Side chains at the interface of a minibinder and an MmcQ/YjbR protein

The target is an MmcQ/YjbR family DNA-binding protein from Oenococcus oeni.

Target sequence: MDFEFKKEIIDFGKSLPNAKIYWRNDWQLLYFDLAGHFFALMTQKYLTFKNLPSTNLELREIYPFIIPGFHVNKKHWNSIVLDKAQGKISLIELQGLLKGSYKCVYNQLPKKTKLQFLSSSKKEPK

Starting design, a minibinder of 77 residues: SDANFWSVYSAMERLSPEDRARAEPVVEAIKRGQLTEEVEQEFYDFVDDVNDGGMTDDVRAKFADVLRAAKREILRN

The predicted pose of the binder on its target:
């Protein structure tokens, strides 16, 4: 996976409302943060994202480079093996998966947190 | 097999100090490979519930059950 492709994934993650992306030195990865909850984790090898358990199983059957989430719950998380995905999945598809993960995490947030986001960001996630 | 360390650490950050101390022996047992896949998965299910919705009454009951199961397996080693 080339540097520009990874940069585009990171830039898309930063564009999501109230998302923060930062290096976690203790975990040695890029942490895609929404209100203290990760919605994605990126290492040199893996991009890890959340989805419905049934969708995660379907994705693993369709794409050989999608595996059960590395170091995370295998039912709710998948990992993309980035070097094997190169040229075999579009940026638009990856952005869709990342946005889907963001929505899963947003929907699980406490109502109080969601209200605070609306008052400061002026938008709900779509 | 691959352990869910990032999910576990995420949940530990959300637990009270008391609950975190009770969970820590289970985390150490996972690191040492001392638990059956069944009990390890029960702990991961608890961990996932904490990460999704915190320590509700149902999640606390699940915590108590998995702590008992893990303690029995730890004591056998």
């Amino acid at each position: 996976m080339d540097f520009e492709f990874k940069k585009e994934i990171i830039d898309f993650g930063k564009s999501l409302p109230n998302a923060k992306i930062y290096w976690r030195n203790d975990w040695q990865l890029l942490y895609f943060d929404l209100a203290g909850h990760f919605f994605a984790l990126m290492t040199q090898k893996y991009l890890t994202f959340k989805n419905l358990p049934s969708t995660n199983l379907e994705l693993r059957e369709i794409y050989p480079f999608i595996i059960p989430g590395f170091h995370v719950n295998k039912k709710h998380w998948n990992s993309i093996v980035l070097d094997k995905a190169q040229g075999k999945i579009s940026l638009i598809e990856l952005q869709g998966l990342l946005k889907g993960s963001y929505k899963c995490v947003y929907n699980q947030l406490p109502k109080k947190t969601k209200l605070q986001f609306l008052s400061s960001s002026k938008k709900e996630p779509k | 097999s691959d352990a869910n360390f990032w999910s576990v650490y995420s949940a530990m950050e959300r637990l009270s100090p008391e609950d975190r101390a009770r969970a820590e022996p289970v985390v150490e047992a996972i690191k040492r490979g001392q638990l059956t896949e069944e009990v390890e998965q029960e702990f991961y299910d608890f961990v996932d519930d904490v990460n999704d919705g915190g320590m509700t009454d149902d999640v606390r009951a699940k915590f108590a059950d998995v702590l008992r199961a893990a303690k029995r397996e730890i004591l056998r080693n």

The site consists mostly of loops and strands. One target loop presents F70, H71, V72, N73 and K74, while the target's W27, L29, F38 and L41 offer hydrophobic surface and its R24, D26 and H37 add polar groups. The binder meets this site with its N-terminal loop, helix 1 and helix 3.

Every structure and outcome here is a computed prediction, and none is a laboratory measurement. Mutations are always in the binder, and each variant is compared with the template, the best design so far.

1. Problem: Binder D48, in helix 3, rests against target N73. What follows from D to H at position 48? Solution: The mutation is predicted to destabilize the complex greatly and is dropped. The variant has no reliable placement on the target, so new contacts cannot be read. The bulkier ring or the lost negative charge may be responsible.

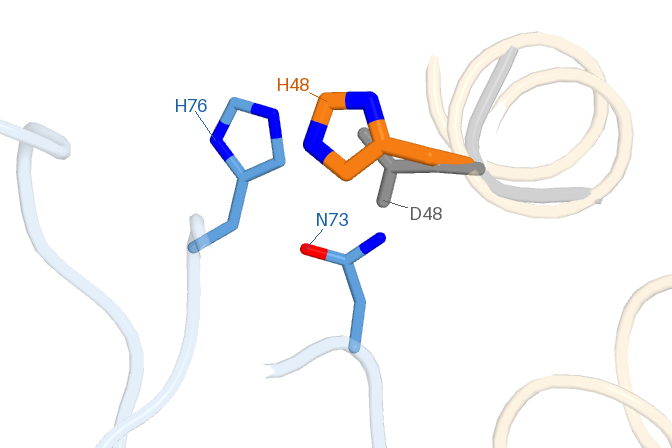
D to H at position 48 is overlaid on the template's pose near target N73 and H76, with the old side chain gray, the new one orange and target residues blue. These views use one predicted model apiece and draw its polar contacts as dashes; some don't hold up in repeat predictions, and the text doesn't count them.

2. Problem: D2, in the binder's N-terminal loop, lies against target F70, H71 and K74, hydrogen bonds to the side chain and backbone of H71, and forms a salt bridge with K74. How does D to N at position 2 fare? Solution: It underperforms in silico, and the template stays. N2 makes only a hydrogen bond from its backbone to target H71. Binder A3 and S7 lose contacts, although N4 gains a bond to the backbone of target N73. Since the amide is similar in size, the charge probably helps hold this loop in place.

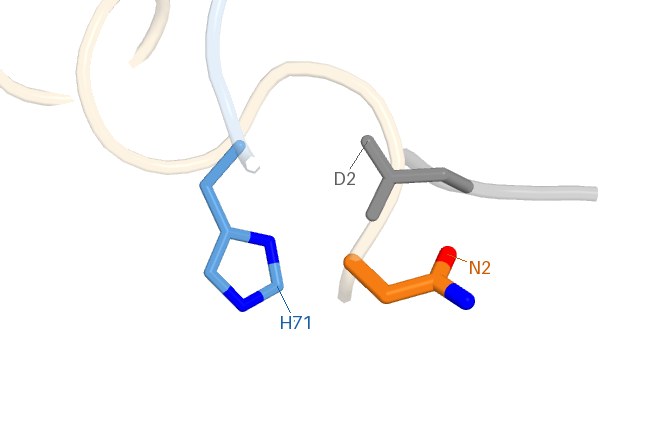
D to N at position 2 appears beside target H71, with the old binder overlaid on the new pose.

3. Problem: Binder S10, in helix 1, grazes target W27 and F38, while D52, in helix 3, forms a salt bridge with target K50. What comes of S to R at position 10 with D to A at position 52? Solution: The pair is computed to be highly unfavorable and is discarded. No dependable pose emerges. Crowding by arginine and loss of the salt bridge are both plausible causes, but they cannot be separated.

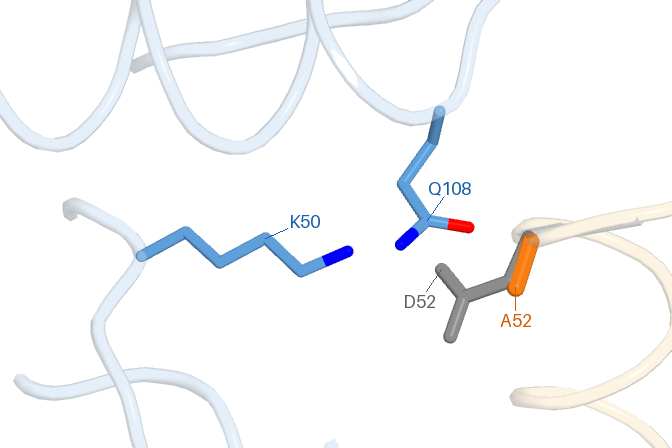
D to A at position 52 is overlaid on the template's pose near target K50 and Q108.

4. Problem: Binder D48 sits against target N73. What does D to N at position 48 do? Solution: It is predicted to impair binding severely, so D48 remains. The binder's placement is uncertain. Asparagine nearly matches aspartate in shape, which suggests that the carboxylate itself matters.

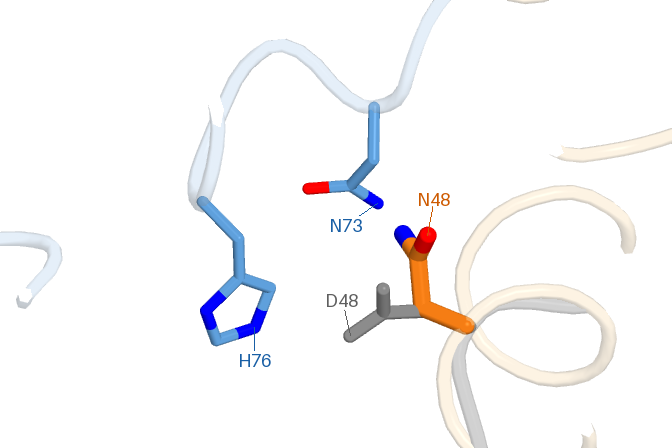
D to N at position 48 is overlaid on the template's pose beside target N73 and H76.

5. Problem: Binder D52 pairs with target K50. What is the effect of D to G at position 52? Solution: The variant underperforms in silico and is set aside. G52 only brushes target H37 and Q108. The missing salt bridge may explain this, as may glycine's tendency to loosen a helix.

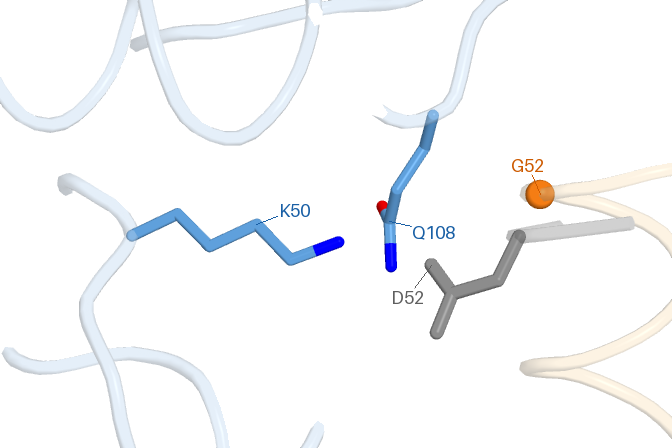
D to G at position 52 is shown with target K50 and Q108.

6. Problem: Binder D2 touches the rings of target F70 and H71 and pairs with K74. How does an aromatic replacement, D to F at position 2, compare? Solution: It is computed to be unfavorable and is not kept. F2 finds no lasting contact. Binder F5 gains packing against target H71, but S7 loses its backbone bond to that residue. As with asparagine, losing the acid's polar contacts is the likely cost.

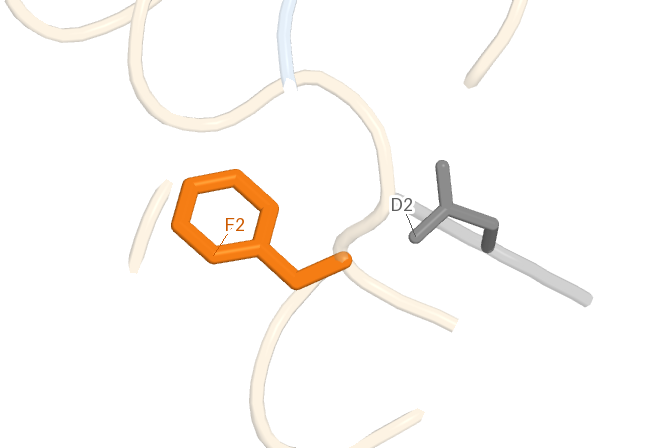
D to F at position 2 is shown with the old binder overlaid on the new pose and no target residue close enough to draw.

7. Problem: Binder R14, in helix 1, lies against target H37 and hydrogen bonds to it and to the backbone of G36. What happens with R to V at position 14? Solution: The mutation is predicted to destabilize the complex greatly, and R14 stays. No trustworthy pose is found. Valine is short and has no side-chain donors, so it presumably cannot replace either hydrogen bond.

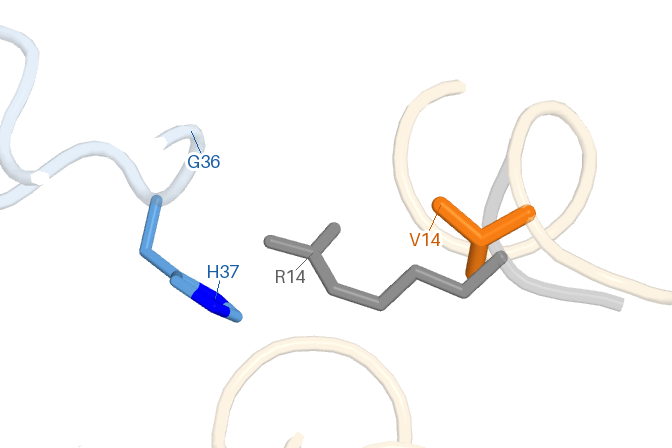
R to V at position 14 appears with target G36 and H37.

8. Problem: Binder S10 makes only glancing contact with target W27 and F38. What does S to F at position 10 bring? Solution: It is predicted to impair binding, leaving the template unchanged. The variant's orientation is unresolved. Despite the aromatic neighbours, there may be too little room for another ring.

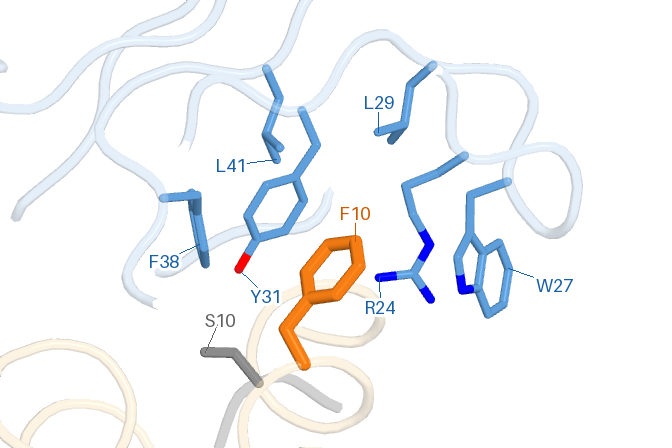
S to F at position 10 is shown among target R24, W27, L29, Y31, F38 and L41.

9. Problem: Binder D2 engages target F70, H71 and K74, and binder R14 engages target G36 and H37. What results from D to F at position 2 with R to L at position 14? Solution: The combination underperforms in silico and is dropped. It cannot be placed with confidence. Both mutations remove hydrogen-bonding side chains, a likely cost, though leucine's share is unknown.

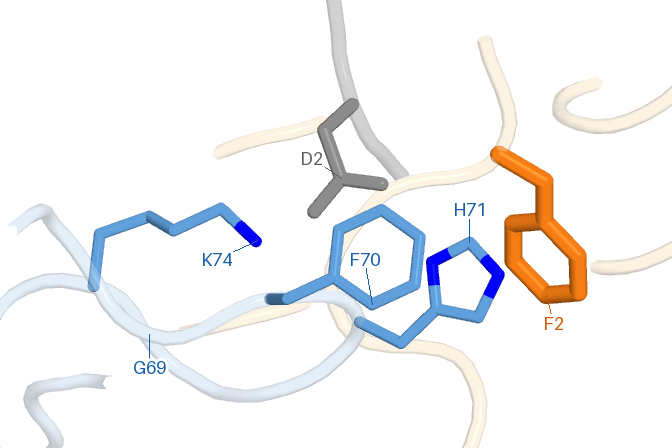
D to F at position 2 is overlaid on the template's pose near target G69, F70, H71 and K74.

10. Problem: Binder F5, in helix 1, shares a backbone hydrogen bond with target H71, and D48 contacts target N73. How do F to G at position 5 and D to E at position 48 fare together? Solution: They are computed to be strongly unfavorable, and neither is kept. The pose is unreliable. Glycine may fray helix 1, or glutamate may carry its charge too far out.

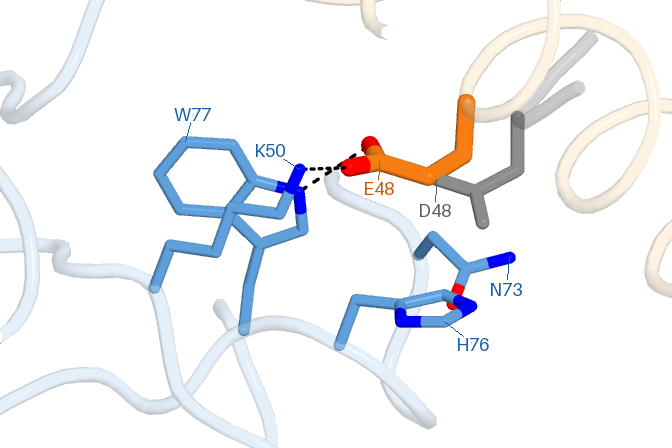
D to E at position 48 appears with target K50, N73, H76 and W77.

11. Problem: N4, in the binder's N-terminal loop, leans on target V72 and hydrogen bonds to K74. What follows from N to D at position 4? Solution: The mutation is predicted to stabilize the complex greatly, and this variant becomes the template. D4 keeps the contact with target V72 and now forms a salt bridge with K74. The gain probably comes from adding a complementary charge with almost no change in shape.

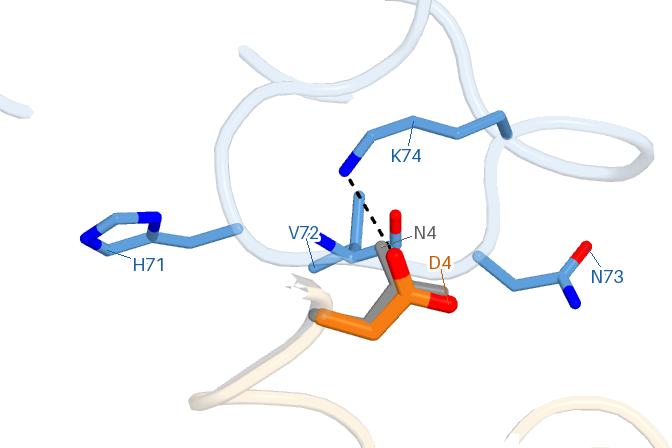
N to D at position 4 is shown with target H71, V72, N73 and K74.

12. Problem: Binder N51, in helix 3, only skims target H37. What does N to H at position 51 do? Solution: It underperforms by a wide margin in silico and is discarded. No clear pose results. The ring may crowd the interface, but the faint original contact does not explain so large an effect.

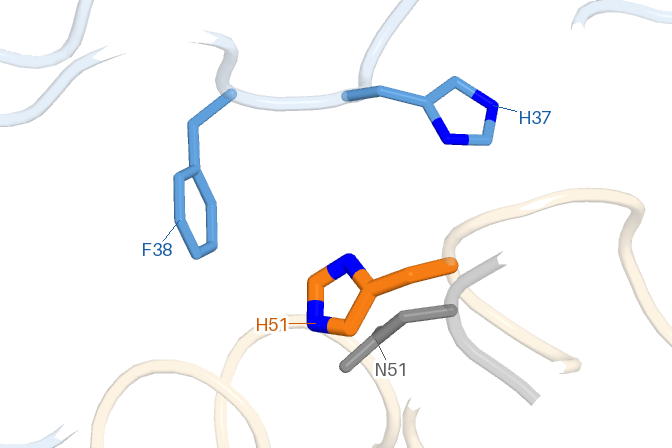
N to H at position 51 appears beside target H37 and F38.

13. Problem: G54, in a binder loop, has no persistent contact with the target. What is the effect of G to D at position 54? Solution: It is computed to be roughly neutral, and the template keeps glycine. D54 also makes no lasting contact, so the added charge probably has no partner.

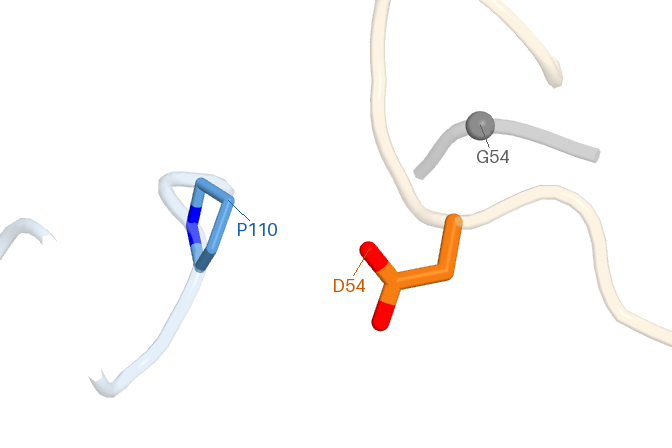
G to D at position 54 is shown with target P110.

14. Problem: In the current template, binder N51 grazes target H37, and D52 only brushes target K50 and Q108. What comes of N to H at position 51 with D to N at position 52? Solution: The pair is predicted to impair binding severely and is dropped. Its placement is uncertain. H51 alone is similarly costly, so it may account for the result, and N52 does not rescue it.

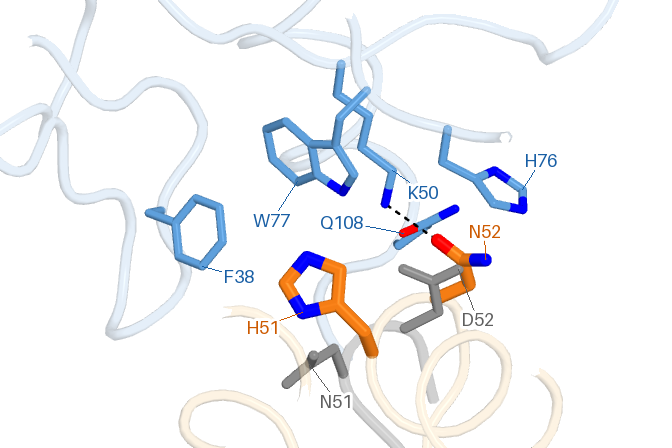
D to N at position 52 and N to H at position 51 appear with target F38, K50, H76, W77 and Q108.

15. Problem: Binder F5 and S7, in helix 1, both make backbone bonds to target H71. S7 also touches target V72 and hydrogen bonds to the backbone of N73. How do F to Y at position 5 and S to N at position 7 fare? Solution: Together they are computed to be highly unfavorable, and the template stands. With no dependable pose, the contacts cannot show whether the added hydroxyl, the larger amide or their combination is responsible.

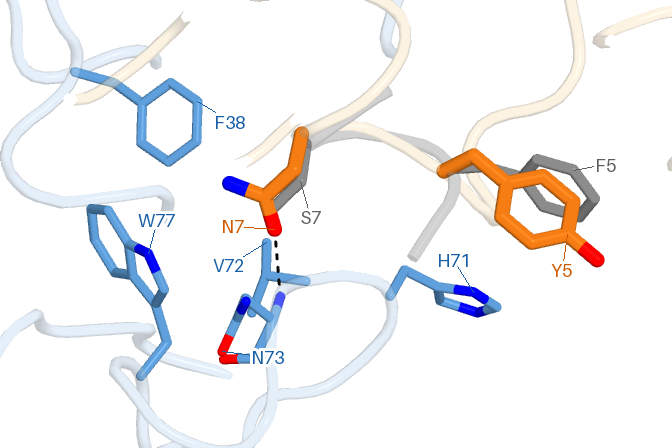
S to N at position 7 and F to Y at position 5 are shown with target F38, H71, V72, N73 and W77.

16. Problem: Binder D48 rests on target N73 and, in this template, hydrogen bonds to H76, while D52 lightly touches target K50 and Q108. What happens with D to S at position 48 and D to S at position 52? Solution: The pair is predicted to destabilize the complex greatly and is not kept. The binder has no reliable orientation. Removing two acids from helix 3 is the likely cause, consistent with the single mutations at both positions.

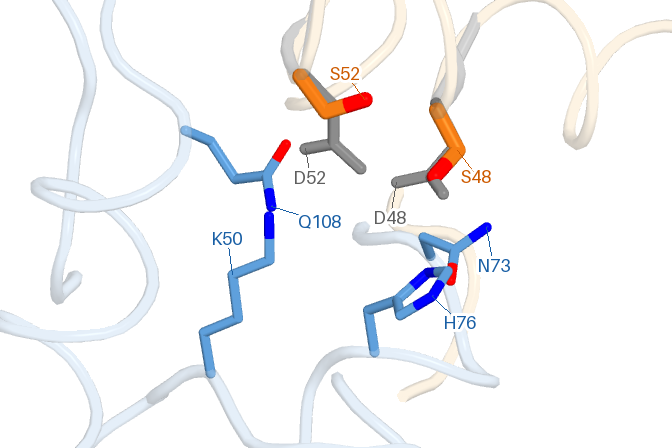
D to S at positions 48 and 52 is overlaid on the template's pose near target K50, N73, H76 and Q108.

17. Problem: Binder W6, in helix 1, nestles among target W27, L29, L41, F70, H71 and V72, with a backbone bond to H71. Binder S7 contacts target H71, V72 and N73. What results from W to Y at position 6 with S to N at position 7? Solution: The variant is predicted to improve binding, and both mutations enter the template. Y6 keeps all those contacts except target F70. N7 retains target V72 and N73 but loses the backbone bond to H71. Binder D4 gains packing against target N73, and F5 against H71, while binder A3 loses its bond to H71. Binder D48 trades its packing on target N73 and its bond to H76 for a hydrogen bond to N73. The smaller ring may let neighbouring residues settle more closely, but neither mutation can be credited alone. N7 also occurs in variant 15, so the accompanying mutation matters.

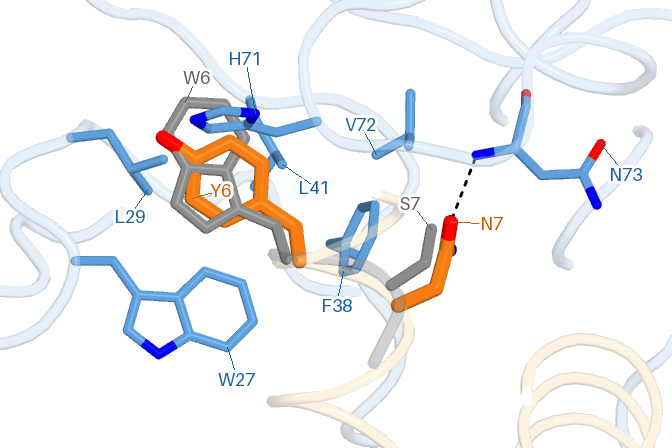
W to Y at position 6 and S to N at position 7 appear with target W27, L29, F38, L41, H71, V72 and N73.

18. Problem: A3, in the binder's N-terminal loop, now only skims target H71, V72 and K74. What does A to P at position 3 do? Solution: The variant outperforms the template in silico and replaces it. P3 makes the same faint contacts, so these do not explain the gain. Proline may stiffen the loop between binder D2 and D4, holding both acids toward target K74.

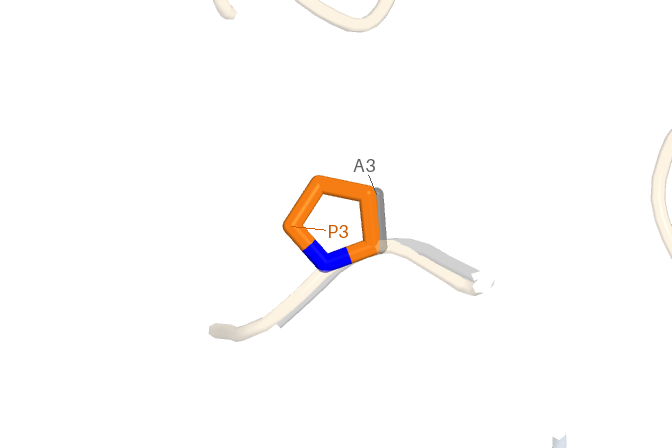
A to P at position 3 is shown with no target residue close enough to draw.

19. Problem: Binder N51 makes marginal contact with target H37. How does N to S at position 51 compare? Solution: It is computed to be unfavorable, and N51 stays. S51 touches target H37 just as lightly, so the contacts offer no explanation. With both a larger and a smaller replacement disfavored, asparagine may suit the local geometry.

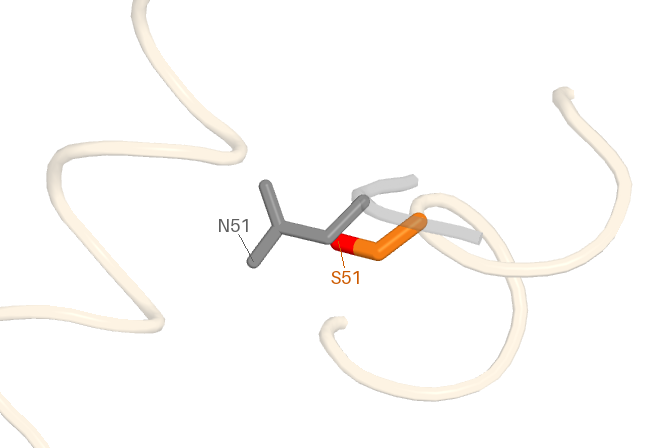
N to S at position 51 appears with no target residue near enough to draw.

The best design overall carries N to D at position 4, W to Y at position 6, S to N at position 7 and A to P at position 3. It far outperforms the starting design in silico, and its interface is predicted with confidence.

Final sequence: SDPDFYNVYSAMERLSPEDRARAEPVVEAIKRGQLTEEVEQEFYDFVDDVNDGGMTDDVRAKFADVLRAAKREILRN

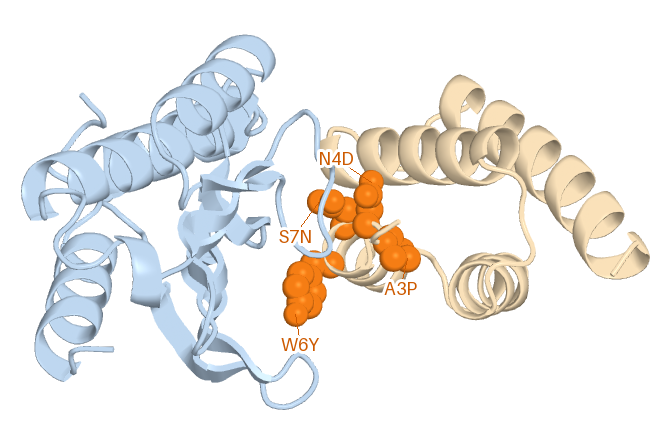
The whole final complex shows the target in pale blue and the binder in pale orange, with side chains that differ from the start as orange spheres.

Against this target, the predictions favor a binder that grips the target loop from F70 to K74. Aspartates at binder positions 2 and 4 both pair with target K74, and proline is favored between them. At the start of helix 1, F5 and Y6 make backbone bonds to target H71, and the aromatic ring at position 6 meets target W27, L29 and L41. Y6 is favored together with N7, which bonds to the backbone of target N73.

Further along, the predictions favor a long hydrogen-bond donor, R14, facing target G36 and H37. Binder Y9 lies against target W27 and E13 pairs with target R24, though neither is tested by mutation. In helix 3, they favor aspartate at position 48 beside target N73, along with N51 and D52 despite their sparse contacts.

The changes to avoid, as computed, are removing the acid at position 2, 48 or 52, replacing R14 with a shorter hydrophobic residue, adding bulk at position 10, and putting histidine or serine at position 51.